Mutations in a minibinder against an acyl carrier protein

The target is an acyl carrier protein from Actinomycetes.

Target sequence: MTETEFKQALAEFATKTADELAMTDDLAEVGVDSIAVYEFLMTVEDRTGAKSAEVDDKVASVQDLFDAVLEASERQNA

Starting binder sequence: SPGERRRMIAEAKEKVDRGYRLIGRLEADGNPKVAADIARLRELVEQAERAVEDHPRFDALERQIFALFRRMFAKRAQ

This is the structural model for those sequences.
Amino acid sequence: MTETEFKQALAEFATKTADELAMTDDLAEVGVDSIAVYEFLMTVEDRTGAKSAEVDDKVASVQDLFDAVLEASERQNA
Amino acid sequence: SPGERRRMIAEAKEKVDRGYRLIGRLEADGNPKVAADIARLRELVEQAERAVEDHPRFDALERQIFALFRRMFAKRAQ
């Protein structure tokens, strides 16, 4: 999943468009709440097959969430 | 203000809708490790739906729902 595809998917849950989202944005400040994060992760799983992205207290920014998605994708392809 | 209150209620209803969609997707996934958690999640989402006009109660329920999501996704990752 590319950064562009990731932002397009994440924007469906956010108050910004994909073009407006910055990787440094805080998830809560762009309207991506705790429930939305998990719904987003299942959407990514459906589209990519990358399961088991891990999200914890340290995931606060758009970049953090993207890194979690990439890490899950790396595990699937290993 | 009345406009702000209406916006907060609409946001809460949208979060409840996301909760039900996530439950449906988790049920379709069929992972037995989280079956009991899904039942508990549905109970919490139903309570949150009844609390969309009671912001403090809704917030408390949302935190419980988030904690449950974290446990469920951790179990799925194992």

All structures here, and all gains, losses and ties, are computed rather than measured.

1. What does R to N at position 76, in the binder's third helix, do? The variant is predicted to bind worse than the starting design, the first reference. R76 forms a salt bridge with target E45, which short, neutral asparagine cannot supply. That loss is a plausible cause, though the variant has no reliable pose.

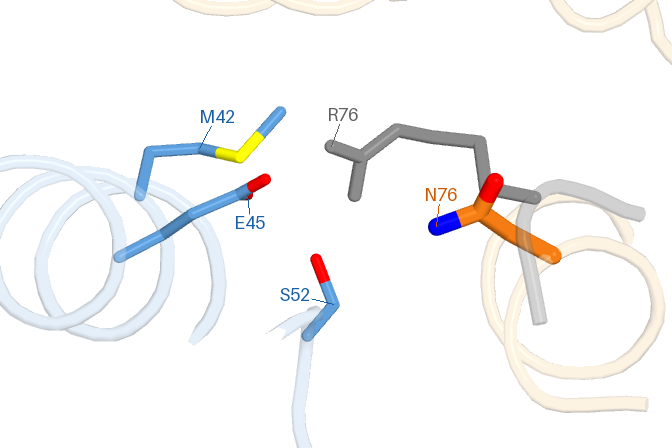
R to N at position 76, with the old side chain gray, the new one orange, and target M42, E45 and S52 blue. Here and below, any dashes link polar atoms that lie close in one sampled model; the description keeps to bonds found in a majority of the models.

2. How do R to Y at position 25 and F to R at position 73 fare together? They underperform in silico. In the reference, R25 in the first helix contacts target M42, T43 and D46, while F73 rests against target Y38 and M42. The variant cannot be placed confidently, and neither mutation can be blamed alone.

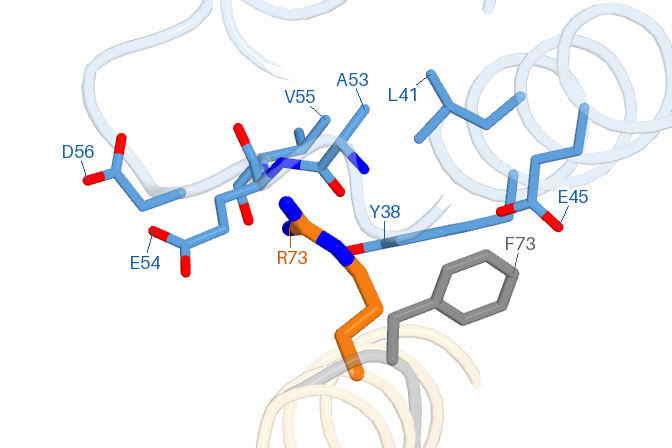
F to R at position 73, overlaid on the reference pose near target Y38, L41 and E45.

3. What about R to L at position 25 alone? Predicted binding is about the same. Leucine keeps contact with target M42 but gives up the hydrogen bonds to its backbone and to T43, along with the D46 salt bridge. Those polar links apparently add little net benefit. The reference stays.

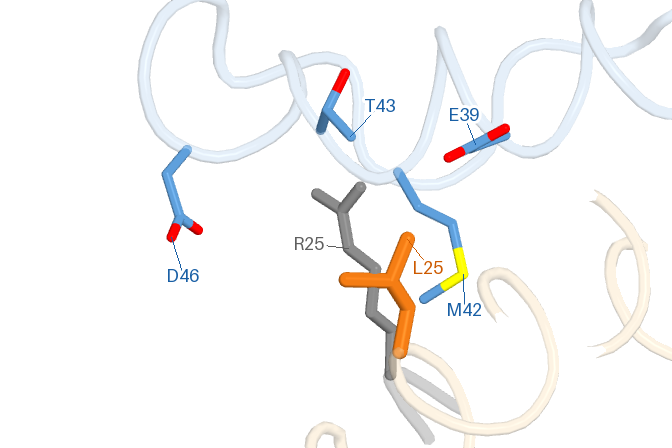
R to L at position 25, beside target E39, M42, T43 and D46.

4. Does R to H at position 21, in the first helix, matter? It makes little difference in silico and is not kept. The salt bridge to target E39 dwindles to a glancing contact, and binder I65 leaves target I35, suggesting that neither interaction is essential here.

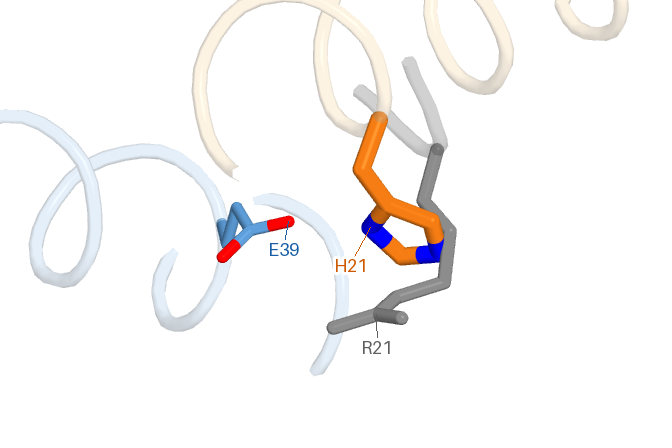
R to H at position 21, beside target E39.

5. What follows from F to L at position 66, in the third helix? The variant is predicted to bind better and becomes the reference. F66 lies against target S34 and Y38, whereas L66 meets S34 and I35, and binder I65 loses its I35 contact. The smaller, more flexible hydrophobic side chain may fit this spot more comfortably.

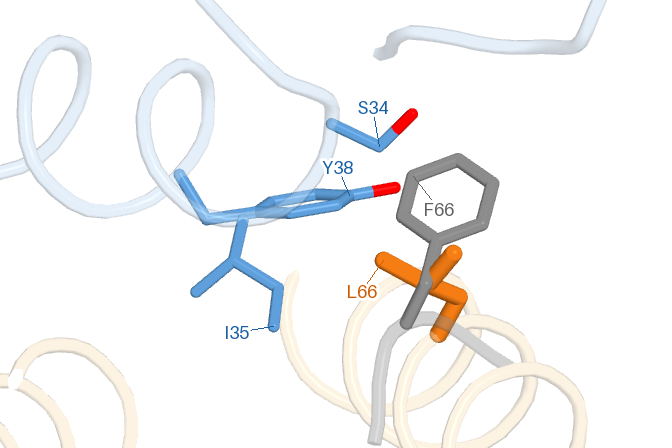
F to L at position 66, beside target S34, I35 and Y38.

6. How does the binder take R to L at position 70 with R to F at position 76? It is predicted to bind far worse, with no dependable pose. R70 touches target D56 and pairs with D57, while R76 pairs with target E45. Removing both positive charges from the third helix probably spoils its match to this acidic surface.

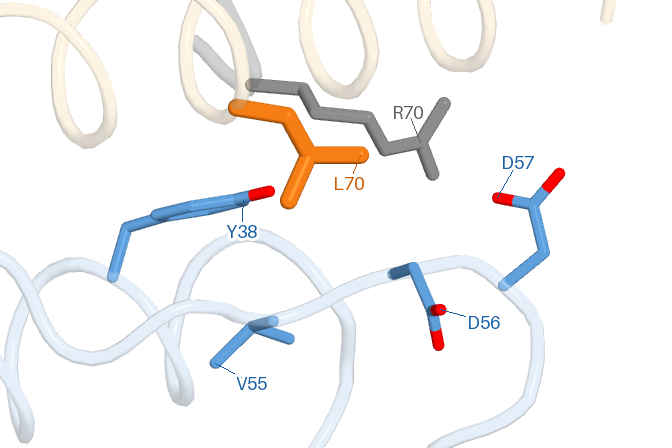
R to L at position 70, beside target Y38, V55, D56 and D57.

7. What does R to N at position 25 do? It roughly ties with the reference in silico and is not retained. Asparagine still touches target M42 but lacks arginine's hydrogen bonds and its bridge to target D46. As in round 3, these seem dispensable.

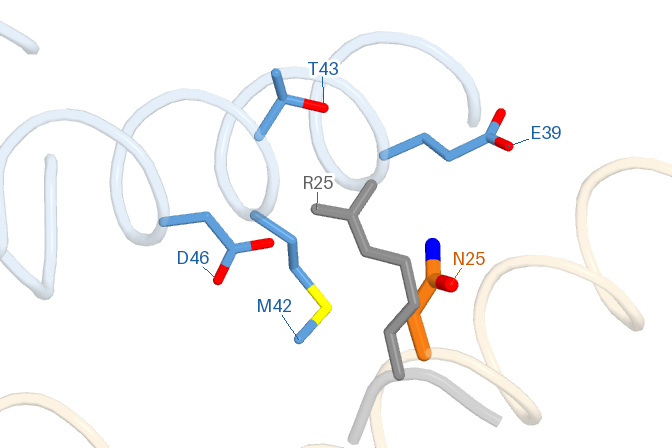
R to N at position 25, beside target E39, M42, T43 and D46.

8. What happens with L to E at position 22, in the first helix? The design is predicted to bind worse. L22 sits against target Y38 and M42. Glutamate keeps both contacts and hydrogen-bonds to the backbone of target E39, but brings two negative charges together, while binder F69 loses target I35. Repulsion and the cost of burying a polar group probably outweigh the new bond.

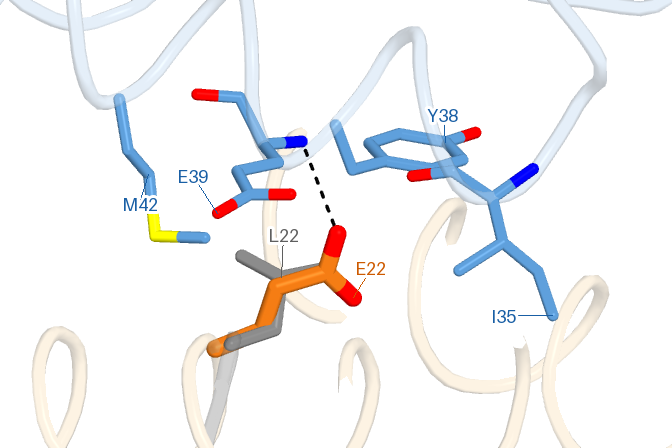
L to E at position 22, beside target I35, Y38, E39 and M42.

9. And L to Q at position 22 with L to I at position 66? The pair underperforms in silico. Q22 hydrogen-bonds to the backbone of target Y38 and touches E39 and M42. I66 keeps target S34, but both it and binder F69 lose target I35. Either polarity at position 22 or looser packing around I35 could be responsible.

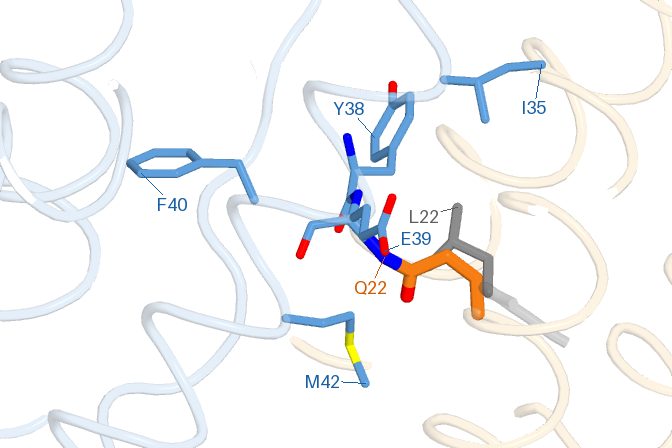
L to Q at position 22, beside target Y38, E39 and M42.

10. What comes of K to I at position 15 with L to K at position 22? Predicted binding is far worse. In the reference, K15 touches target I35, and L22 covers target Y38 and M42. A charge may again be unwelcome at position 22, but with two mutations and no trustworthy pose, the cause is uncertain.

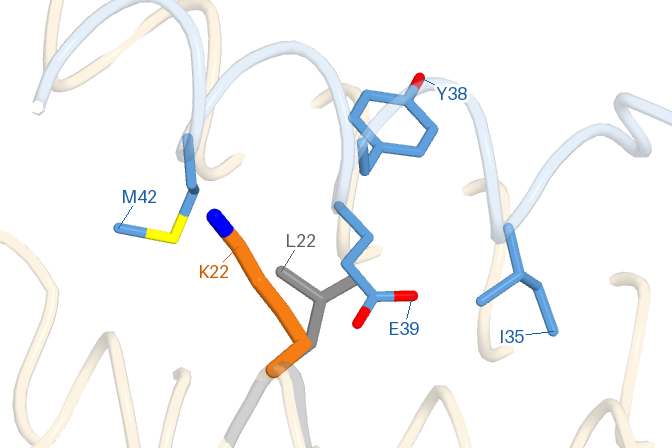
L to K at position 22, overlaid on the reference pose near target I35, Y38, E39 and M42.

11. Does F to S at position 73, in the third helix, change anything? Predicted binding holds about level, and the reference stands. F73 nestles against target Y38, L41 and M42, whereas serine only grazes Y38, S52 and A53. The contacts do not explain why so much lost packing is tolerated.

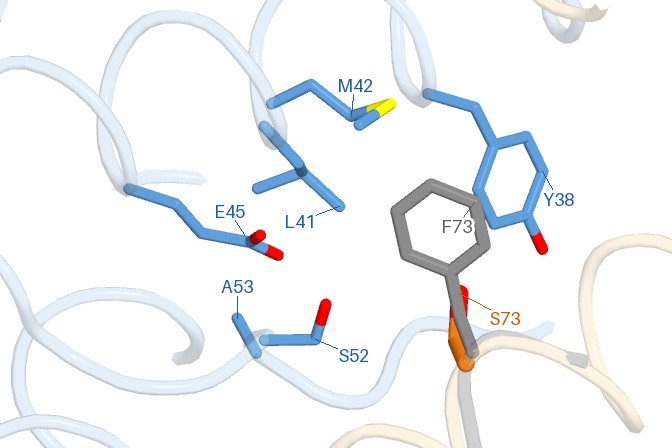
F to S at position 73, beside target Y38, L41, M42, S52 and A53.

12. How does R to Q at position 25 compare? It comes out about even in silico and is not carried forward. Like leucine and asparagine, glutamine keeps target M42 while dropping arginine's polar links, so this position appears not to need a charge.

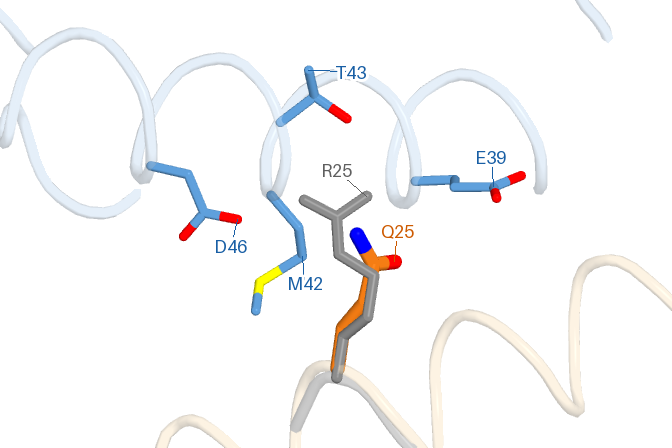
R to Q at position 25, beside target E39, M42, T43 and D46.

13. What of R to S at position 18 with D to E at position 29, both in the first helix? The variant outperforms in silico and becomes the reference. Where R18 leans on target A36, S18 hydrogen-bonds to target E39. D29 only brushes target M42, while the longer E29 approaches the like-charged target E45. The serine bond looks helpful, but this round cannot divide the credit.

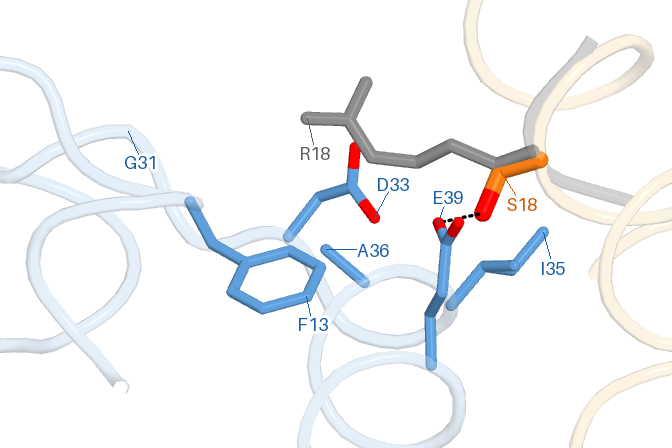
R to S at position 18, beside target D33, I35, A36 and E39.

14. What is the effect of F to I at position 69, in the third helix? The design is predicted to bind far better and becomes the reference. Both side chains contact target I35 and Y38, so the contact changes lie elsewhere. Binder S18 switches its hydrogen bond from target E39 to D33 and settles against I35 and A36, while binder K15 and L22 lose target I35 and E39, respectively. Compact isoleucine may let the helices seat more snugly.

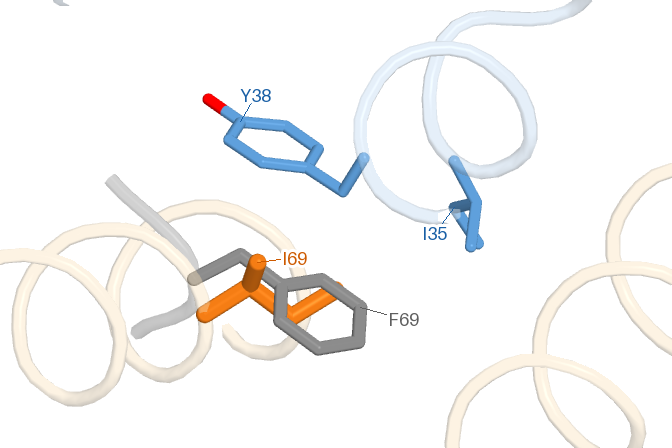
F to I at position 69, beside target I35 and Y38.

15. How does F to L at position 73 fare? It underperforms in silico. Leucine keeps target Y38 but loses M42, and binder E29 and R70 lose target M42 and D56, respectively. Size alone is no explanation, since serine is tolerated in round 11, though F73 may matter more in this newer reference.

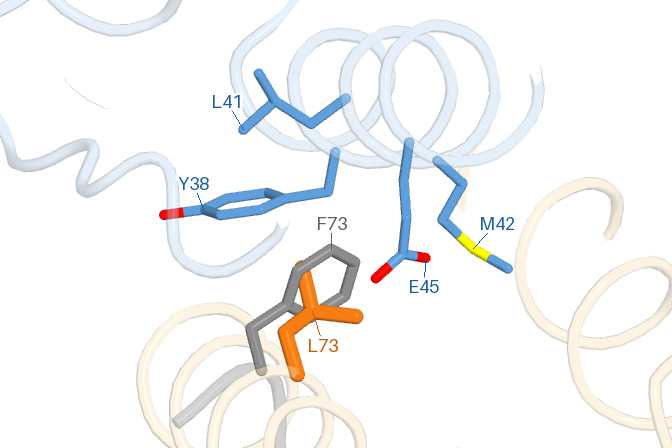
F to L at position 73, beside target Y38, L41, M42 and E45.

16. What do S to V at position 18 and E to Y at position 29 do together? The variant is predicted to bind far worse. Valine keeps target I35 and A36 but has no hydroxyl for D33. Tyrosine touches target M42 and E45 and hydrogen-bonds to D46, while binder E62 and I65 lose target S34 and I35, respectively. The losses from D33 to I35 may be decisive, but either mutation could contribute.

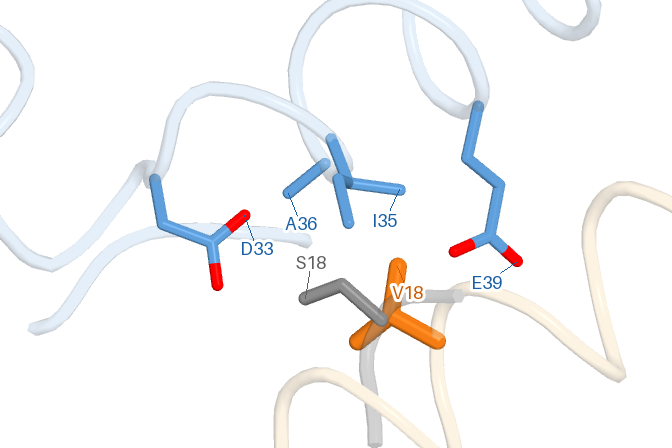
S to V at position 18, beside target D33, I35, A36 and E39.

17. What about E to W at position 29? It underperforms in silico. E29 lies against target M42, which tryptophan scarcely reaches. The bulky ring may fit poorly enough to outweigh any relief of repulsion from target E45.

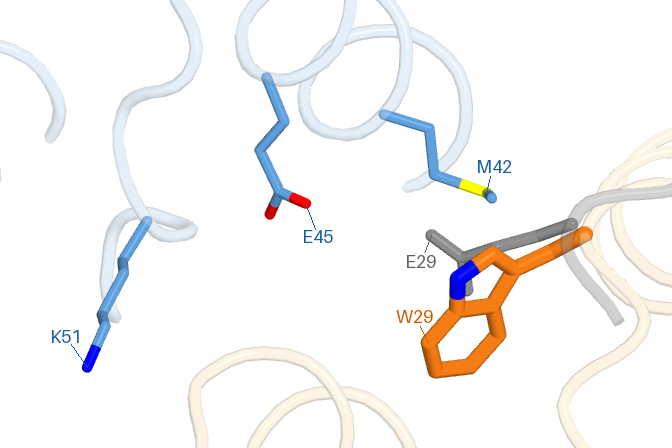
E to W at position 29, beside target M42, E45 and K51.

The best design is that of round 14, predicted to bind far better than the start and modelled with a confident interface. It carries R to S at position 18, D to E at position 29, F to L at position 66 and F to I at position 69.

Final binder sequence: SPGERRRMIAEAKEKVDSGYRLIGRLEAEGNPKVAADIARLRELVEQAERAVEDHPRFDALERQILALIRRMFAKRAQ

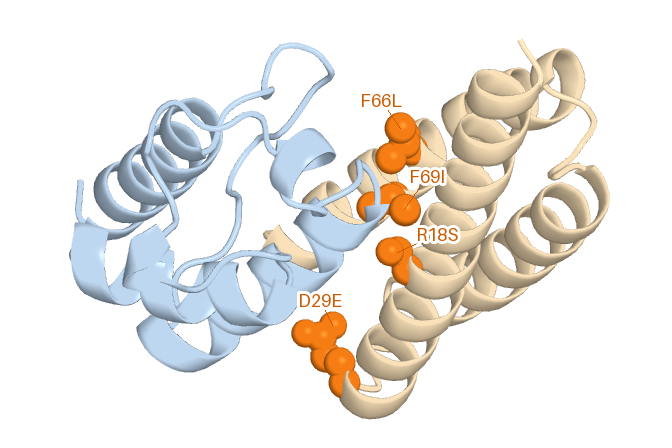
The final complex, with the target pale blue, the binder pale orange and side chains that differ from the start as orange spheres.

The predictions favor a binder that covers target I35, Y38 and M42 with hydrophobic side chains. That means leucine at position 22, leucine at 66 and isoleucine at 69, the latter two each preferred to phenylalanine. At position 73, the best design favors phenylalanine over leucine, although an earlier one tolerates serine.

Around this patch, the predictions favor keeping binder R76 opposite target E45, and probably binder R70 near target D56. They also favor a small hydrogen-bonding serine at position 18 together with glutamate at 29. Binder positions 21 and 25 look forgiving despite their salt bridges. The changes to avoid are polar or charged residues at position 22, bulky aromatics at 29 and loss of the positive charge at 76.